# Editing a minibinder against a VOC family protein

The target is a VOC family protein from Bacillaceae.

Target sequence: MIAAIPSLPVKDLMVSLQFYKEKLGFQLVKFEKTSASLRHGGVDLHLLEKSESTVMYCGFYVVNINTHLPNVLNVKQLGDIGKLRLNGQGELRFSMRDPDGNTIELIEQAIIGNENTLCT

Starting binder: DIDLLDEVKKAKGQQSAAELLDDGNYLQETYELTLLGRTYVIFAVYDVKDPDEDPVLTGHRISN

Predicted complex (target, then binder):
């Protein structure tokens, strides 16, 4: 196994394509009648158009969580959504909702003994 | 979990640097906070027109 390919239910492919392209930098690889395939670097994401909404969770490991945050200076936050959090394991986490209420979490793993920028 | 925004708000007035951005519309402040045994350098941007609103955290780095 090399990587998982998550699939997320969405009510409107075009609305969700705009969200994942603009907020997370995904690029469209293939667009079909009821599905779309997206990619960012080595990460694939599938969107499946469905008439009923089933909310899901999807977490992504990222190298630098700050490259994903600056698109919104005035994001309104509810609970833990939209908050940059540091857990007891040294991971930085940021959660957001897509247009269908799916929870997307970005996770920057702890860097042992090093600065986030460059070790030296 | 530690909410980094809450930690920045608790440290208000203890920033190590401040800079006005976008012709004075935003204030960027730099905070150096020790969290979980590490020093984090955190950048927070305030809207000058709306001083009661929470800042946006635009970046961080781990120091040492």
């Amino acid at each position: 196994m090399i990587a998982a390919i998550p699939s997320l239910p969405v009510k409107d492919l075009m609305v969700s394509l705009q969200f994942y392209k603009e907020k997370l930098g995904f690029q469209l690889v293939k667009f079909e009648k009821t599905s779309a395939s997206l990619r960012h670097g080595g990460v694939d994401l599938h969107l499946l158009e469905k008439s009923e909404s089933t909310v899901m969770y999807c977490g992504f490991y990222v190298v630098n969580i700050n490259t994903h945050l600056p698109n919104v200076l005035n994001v309104k936050q509810l609970g833990d959504i939209g908050k940059l959090r540091l857990n007891g394991q040294g991971e930085l986490r940021f959660s957001m909702r897509d247009p269908d209420g799916n929870t997307i979490e970005l996770i920057e793993q702890a860097i042992i003994g090093n600065e986030n920028t460059l070790c030296t | 979990d530690i909410d980094l925004l809450d930690e920045v708000k608790k440290a208000k007035g203890q920033q190590s640097a401040a800079e006005l951005l976008d012709d004075g519309n935003y204030l960027q402040e730099t905070y150096e906070l020790t969290l979980l045994g590490r020093t984090y350098v955190i950048f927070a941007v305030y809207d000058v027109k709306d001083p009661d609103e929470d800042p946006v955290l635009t970046g961080h780095r781990i120091s040492n």

All structures and binding outcomes here come from computation, and none has been measured.

## Step 1: leucine 4 to isoleucine, leucine 5 to glutamine, phenylalanine 43 to glutamate

Problem: The binder's Leu4 and Leu5 sit in its first helix and Phe43 in its third strand. Their contacts are unknown, because the starting design cannot be placed reliably. Assess whether these edits damage predicted binding.

Solution: They don't; predicted binding improves greatly, and this becomes the working design. Ile4 rests against target Leu84, and their backbones hydrogen-bond. Gln5 and Glu43 make no lasting contact. Ile4 may anchor the binder, but no edit is tested alone.

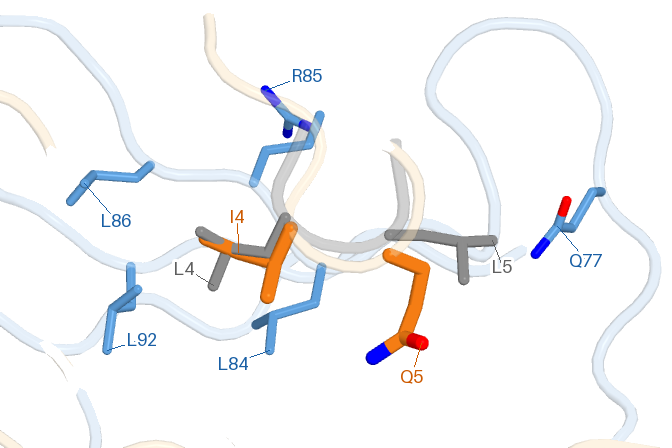
Leucine 4 to isoleucine and leucine 5 to glutamine near target Leu84, Arg85 and Leu86, with old side chains gray, new ones orange and target residues blue. The close-ups each come from a single predicted structure, whose polar contacts are dashed; a bond that most other predictions lack is treated as absent in the text.

## Step 2: arginine 38 to tyrosine, threonine 58 to lysine

Problem: Arg38, in the third strand, grazes target Ile111. Thr58, in the fourth, grazes target Leu73. Should we expect these edits to leave binding intact, or change it?

Solution: Expect a change, much for the worse, so both are dropped. The model finds no dependable placement. Such light contacts hardly explain so large a loss.

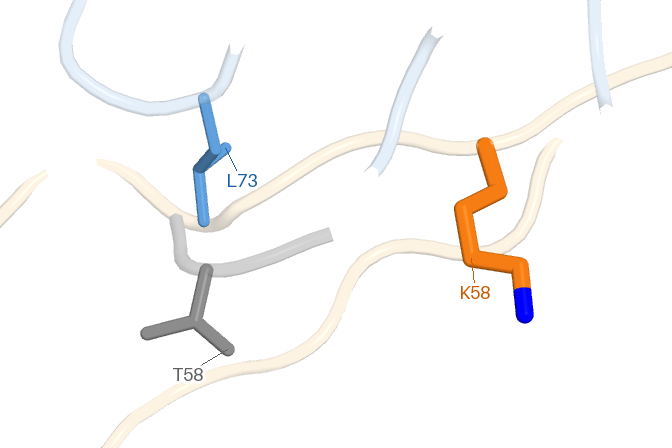
Threonine 58 to lysine beside target Leu73, with the variant laid onto the earlier pose.

## Step 3: lysine 12 to arginine, serine 16 to valine, leucine 36 to asparagine

Problem: Lys12 (loop) and Ser16 (first strand) have no steady target partners, while loop residue Leu36 lies against target Leu86 and Gly88. Evaluate the effect on affinity.

Solution: Predicted affinity decreases sharply, and the working design stays. Asn36 hydrogen-bonds to the backbone of target Asn87, while Arg12 and Val16 stay out of contact. One polar bond probably cannot repay the lost hydrophobic packing.

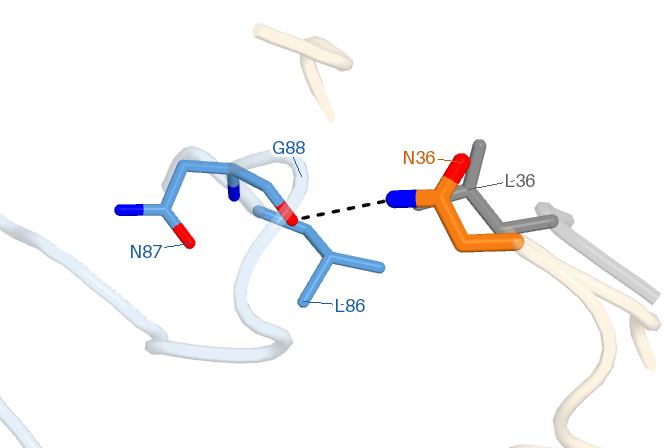
Leucine 36 to asparagine near target Leu86, Asn87 and Gly88.

## Step 4: glutamine 15 to alanine, histidine 60 to arginine

Problem: Gln15, in a loop, holds no target contact. His60, in the fourth strand, meets target Leu69 and Leu84. Are these edits tolerated without loss of affinity?

Solution: Yes, and predicted affinity even improves, so both are kept. Ala15 has no partner, and Arg60 packs against target Leu69 alone. The contacts leave the gain unexplained.

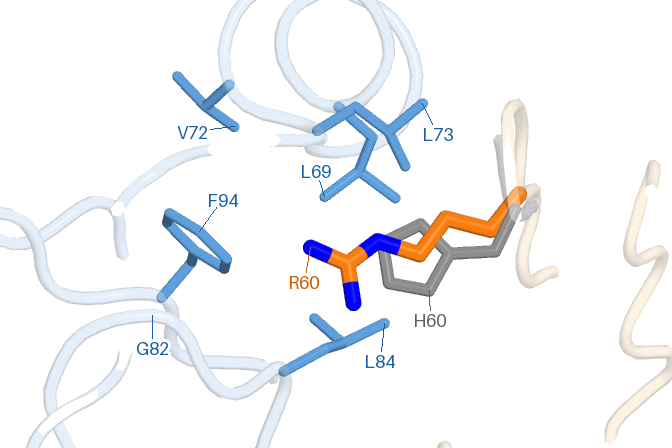
Histidine 60 to arginine among target Leu69, Val72 and Leu84.

## Step 5: arginine 38 to glutamate, leucine 57 to isoleucine

Problem: Arg38 now hydrogen-bonds to the backbone of target Ile111, and Leu57, in the fourth strand, brushes target Leu73. Do these edits cost anything in binding?

Solution: Yes, much predicted binding is lost, and neither is kept. The binder's position becomes uncertain. Glutamate cannot donate a hydrogen bond as arginine does, which may matter, as may isoleucine's different branching.

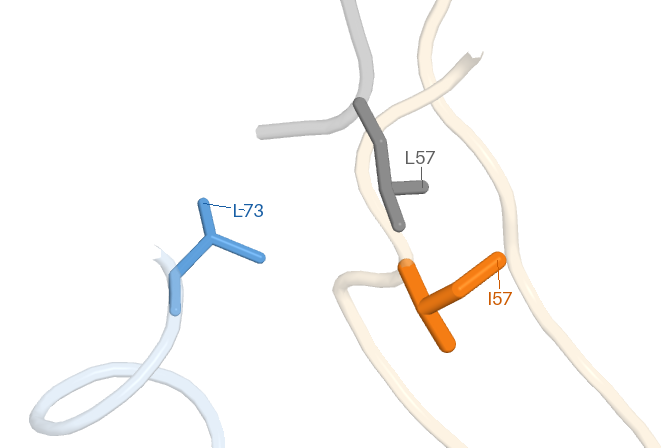
Leucine 57 to isoleucine beside target Leu73, overlaid on the earlier pose.

## Step 6: aspartate 1 to glutamate, leucine 57 to tyrosine

Problem: Asp1, in the opening loop, touches target Arg85 and Asn87 and forms a salt bridge with the arginine. Leu57 brushes target Leu73. Assess whether these edits damage binding.

Solution: They do; predicted binding suffers, and both are discarded. Glu1 keeps aspartate's contacts but approaches target Asp80, while Tyr57 loses touch with the target. Repulsion between the two acids may contribute.

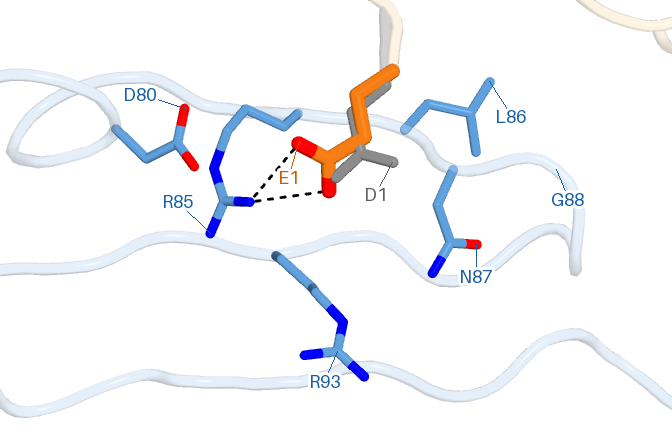
Aspartate 1 to glutamate near target Asp80, Arg85 and Asn87.

## Step 7: aspartate 3 to methionine, arginine 61 to isoleucine

Problem: Asp3, in the opening loop, forms a salt bridge with target Lys83. Arg61, in the fourth strand, leans on target Asn66. Should we expect binding to hold or change?

Solution: Expect it to worsen greatly; the working design stands. No trustworthy complex emerges. Both edits put hydrophobic groups opposite polar partners, a plausible mismatch.

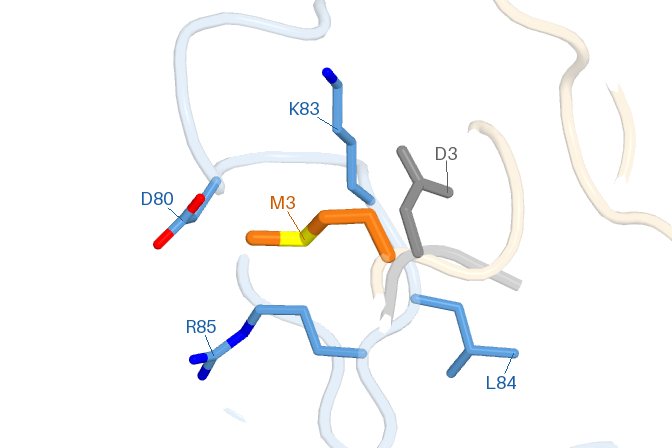
Aspartate 3 to methionine near target Asp80, Lys83 and Arg85.

## Step 8: aspartate 1 to isoleucine, isoleucine 4 to tyrosine

Problem: Asp1 pairs with target Arg85, and Ile4 holds target Leu84 through packing and a backbone hydrogen bond. Evaluate the effect on affinity.

Solution: Predicted affinity falls steeply, so neither edit survives. The binder has no clear position. Isoleucine cannot form a salt bridge, and tyrosine may be too bulky for position 4.

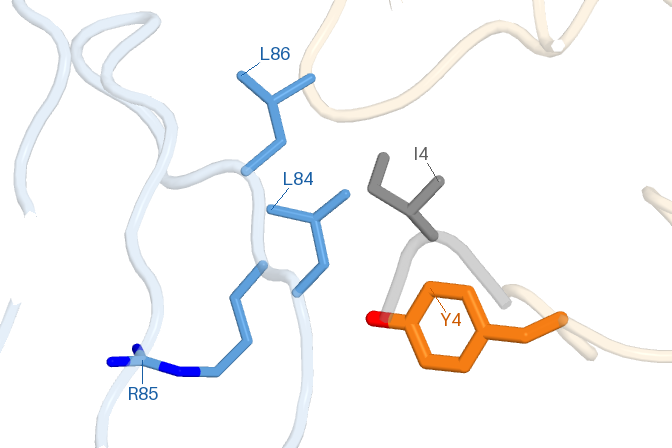
Isoleucine 4 to tyrosine near target Leu84, Arg85 and Leu86, overlaid on the earlier pose.

## Step 9: glutamate 29 to leucine, threonine 58 to serine

Problem: Glu29, in the second strand, has no regular target partner, and Thr58 grazes target Leu73. Are these edits tolerated?

Solution: No, predicted affinity drops heavily, and both are rejected. The placement is again unreliable. The contacts say little here, though serine, like lysine earlier, lacks threonine's strand-favoring branch.

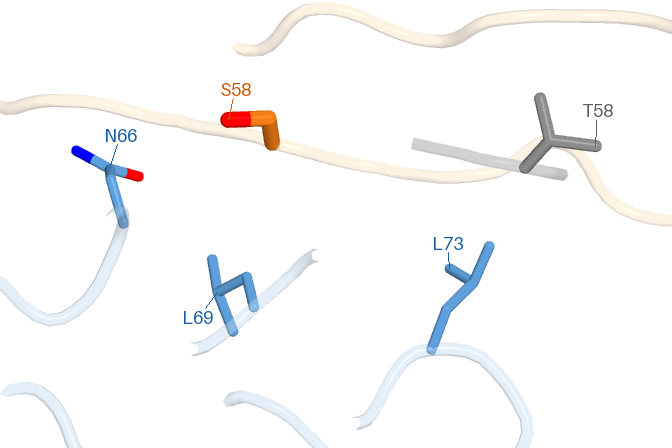
Threonine 58 to serine near target Asn66, Leu69 and Leu73, overlaid on the earlier pose.

## Step 10: aspartate 1 to glutamate, leucine 36 to glutamine

Problem: Asp1 contacts target Arg85 and Asn87, and Leu36 covers target Leu86 and Gly88. Do these edits cost any binding?

Solution: Yes, a great deal in the model, so they are set aside. Glu1 touches target Arg85 without a salt bridge. Gln36 still meets target Leu86 and hydrogen-bonds to the backbone of target Asn87. The binder shifts, gaining some packing elsewhere, but its Arg61 and Ile62 release target Asn66. A polar residue at 36 again seems a poor trade.

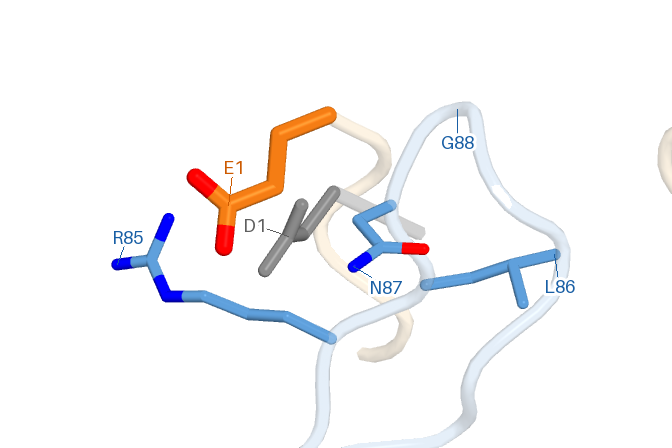
Aspartate 1 to glutamate near target Arg85 and Asn87.

## Step 11: isoleucine 2 to histidine, aspartate 3 to serine

Problem: In the opening loop, Ile2 shares a backbone hydrogen bond with target Leu86, and Asp3 pairs with target Lys83. Assess whether these edits damage binding.

Solution: They do; predicted binding suffers badly, and both are dropped. The model cannot settle on a complex. Serine, like methionine earlier, removes the charge facing the lysine, which may be part of the cause.

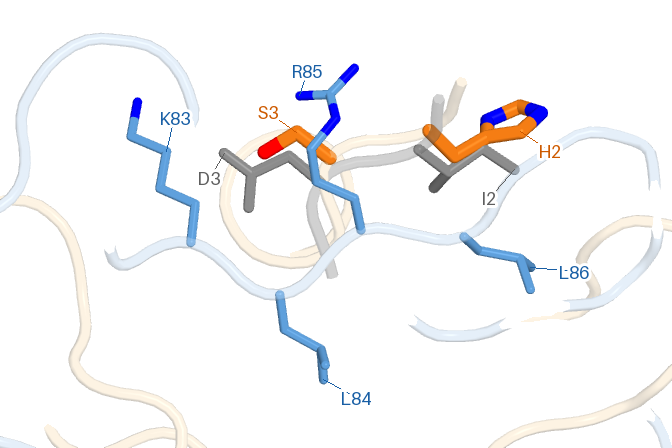
Isoleucine 2 to histidine and aspartate 3 to serine beside target Lys83 through Leu86.

## Step 12: lysine 12 to arginine, threonine 34 to lysine

Problem: Neither Lys12 in its loop nor Thr34 in the second strand steadily touches the target. Should we expect binding to hold or change?

Solution: Expect a change for the better; both join the working design. Neither new residue makes contact, so the effect is presumably indirect. Binder Val56 now packs against target Leu73, Leu57 meets target Val72, and Thr58 forms a backbone hydrogen bond with that valine. Arg12 therefore seems an unlikely culprit in step 3.

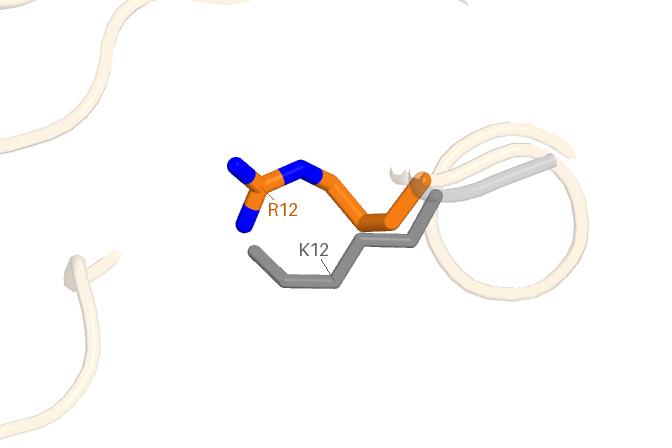
Lysine 12 to arginine, with no target residue close enough to draw.

## Step 13: leucine 36 to asparagine, valine 56 to lysine

Problem: Leu36 rests on target Leu86, and Val56, in the fourth strand, on target Leu73. Evaluate the effect on affinity.

Solution: Predicted affinity decreases greatly, and the working design is unchanged. Asn36 again trades packing for a bond to the backbone of target Asn87. The binder moves, and its Lys56, Leu57 and Thr58 lose their hold on target Val72 and Leu73. Step 3 casts suspicion on the asparagine.

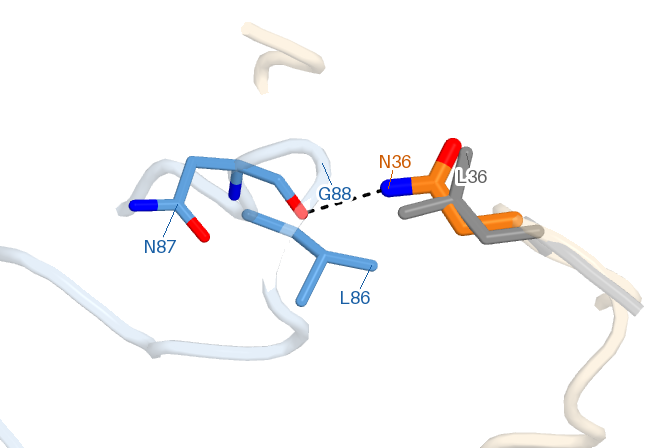
Leucine 36 to asparagine near target Leu86, Asn87 and Gly88.

## Step 14: tyrosine 46 to tryptophan, valine 56 to lysine

Problem: Tyr46, in the third strand, makes no lasting target contact, while Val56 lies against target Leu73. Are these edits tolerated?

Solution: Yes, and predicted affinity even improves, so both are carried forward. Trp46 has no partner, and Lys56 packs against target Leu73, probably through its hydrocarbon stem. Elsewhere, binder Ile4 reaches target Leu86, and Gln5 touches target Leu84 and hydrogen-bonds to the backbone of target Gly82. The credit cannot be divided, but Lys56 is evidently acceptable, which points further toward Asn36 in step 13.

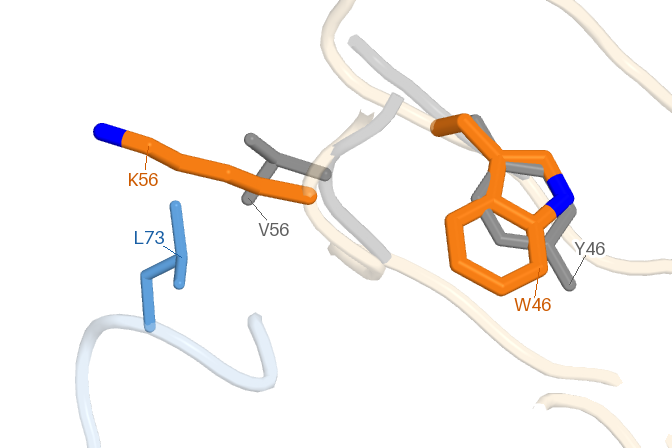
Valine 56 to lysine and tyrosine 46 to tryptophan, with target Leu73.

## Step 15: aspartate 1 to threonine, lysine 56 to tryptophan

Problem: Asp1 makes its salt bridge with target Arg85, and Lys56 lies along target Leu73. Do these edits cost any binding?

Solution: Yes, the predicted loss is large, and both are discarded. Thr1 touches target Arg85 without pairing charges, and Trp56 moves to target Val75 and Ile81. The shifted binder gains some contacts but loses packing at Asp3, Ile4 and Gln5. Either the missing charge or the bulky ring could be responsible.

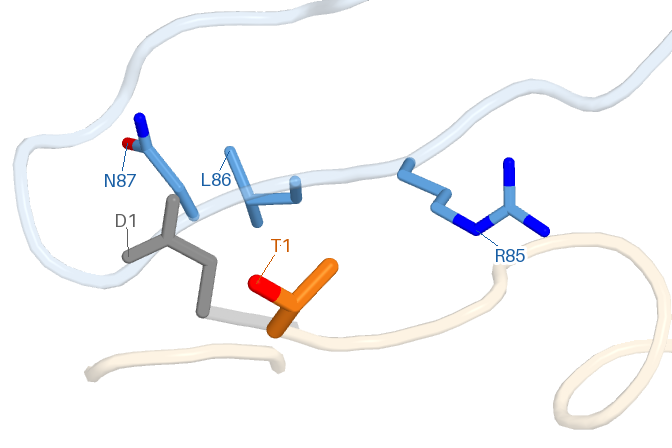
Aspartate 1 to threonine near target Arg85 and Asn87, with the old binder laid onto the new pose.

## Step 16: isoleucine 2 to leucine, tyrosine 40 to threonine

Problem: Ile2 bonds to the backbone of target Leu86, and Tyr40, in the third strand, packs against that same leucine. Assess whether these edits damage binding.

Solution: They do; predicted binding suffers severely, and neither is kept. Leu2 preserves the backbone bond, but Thr40 only skims the leucine. The binder slides into other contacts, losing those of Gln5 and Lys56. Threonine is probably too small to replace the ring.

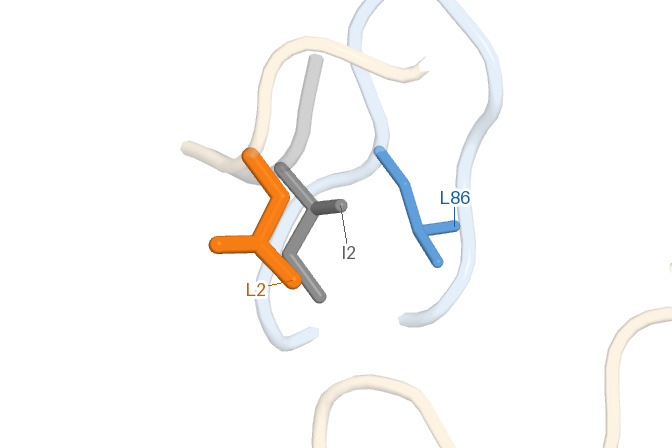
Isoleucine 2 to leucine beside target Leu86.

## Step 17: glutamine 5 to serine, arginine 38 to asparagine, arginine 60 to glutamine

Problem: Gln5 contacts target Gly82 and Leu84, and Arg38 now grazes target Asn114. Arg60 lies across target Leu69 and Val72 and hydrogen-bonds to the backbone of target Pro70. Should we expect binding to hold or change?

Solution: Expect it to worsen greatly; all three edits are dropped. No credible placement remains. Each side chain is shortened, so lost reach is a plausible cause.

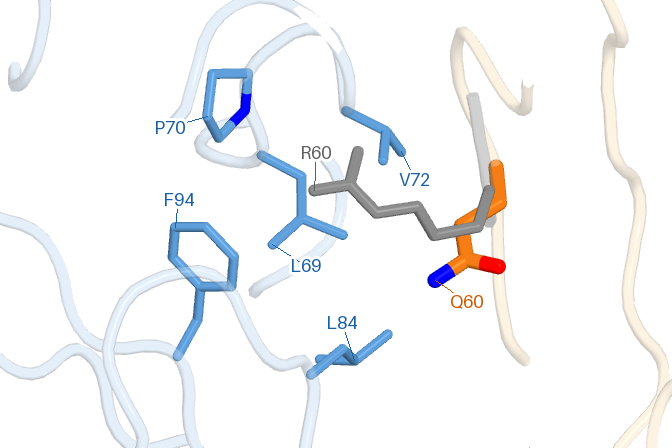
Arginine 60 to glutamine near target Leu69, Pro70 and Val72, overlaid on the earlier pose.

## Step 18: lysine 9 to glutamate, arginine 60 to histidine

Problem: Lys9, in the first helix, has no steady target partner, while Arg60 engages target Leu69, Pro70 and Val72. Evaluate the effect on affinity.

Solution: Predicted affinity decreases sharply, and the working design stays. Glu9 makes no contact, His60 meets only target Leu84, and binder Asp3, Ile4 and Gln5 lose packing. Together with step 4, this suggests that arginine's length suits position 60.

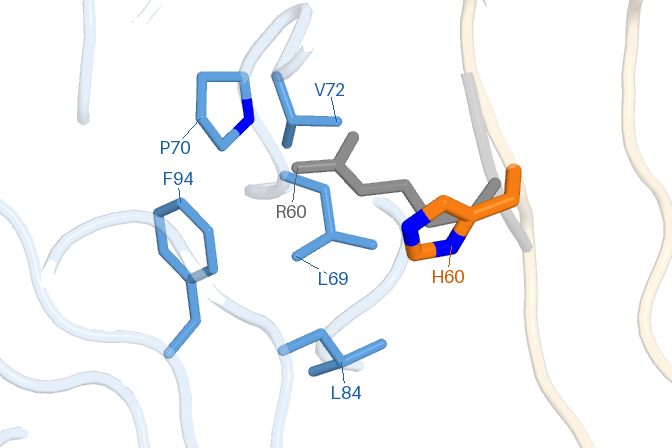
Arginine 60 to histidine near target Leu69, Pro70, Val72 and Leu84.

## The final design

The best design is the one from step 14, which also carries the edits of steps 1, 4 and 12. It is predicted to bind far better than the start, with a confidently modelled interface.

Final binder: DIDIQDEVKKARGQASAAELLDDGNYLQETYELKLLGRTYVIEAVWDVKDPDEDPKLTGRRISN

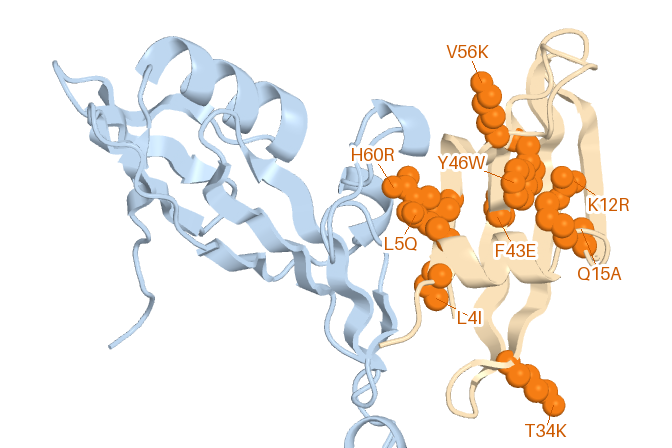
The final complex, with the target pale blue, the binder pale orange and side chains that differ from the start as orange spheres.

## What this target wants

The predictions favor a binder whose first five residues run along target Gly82 to Asn87. Asp1 pairs with target Arg85, Asp3 sits by target Lys83, and Gln5 reaches the backbone of target Gly82. Ile2 and Ile4 make backbone bonds to target Leu86 and Leu84, respectively. Sizeable hydrophobic side chains at binder Ile4, Leu35, Leu36 and Tyr40 surround target Leu86.

They also favor a fourth strand that follows target Asn66 to Leu73. Binder Lys56, Leu57 and Thr58 offer hydrocarbon surface to target Val72 and Leu73, and Thr58 adds a backbone bond. The long Arg60 both packs and hydrogen-bonds, while Arg61 and Ile62 hold target Asn66.

Although every edit is tested in company, the predictions argue against replacing Asp1, Asp3 or Arg38, making position 36 polar, shrinking positions 40 or 60, and putting large rings at 4, 56 or 57.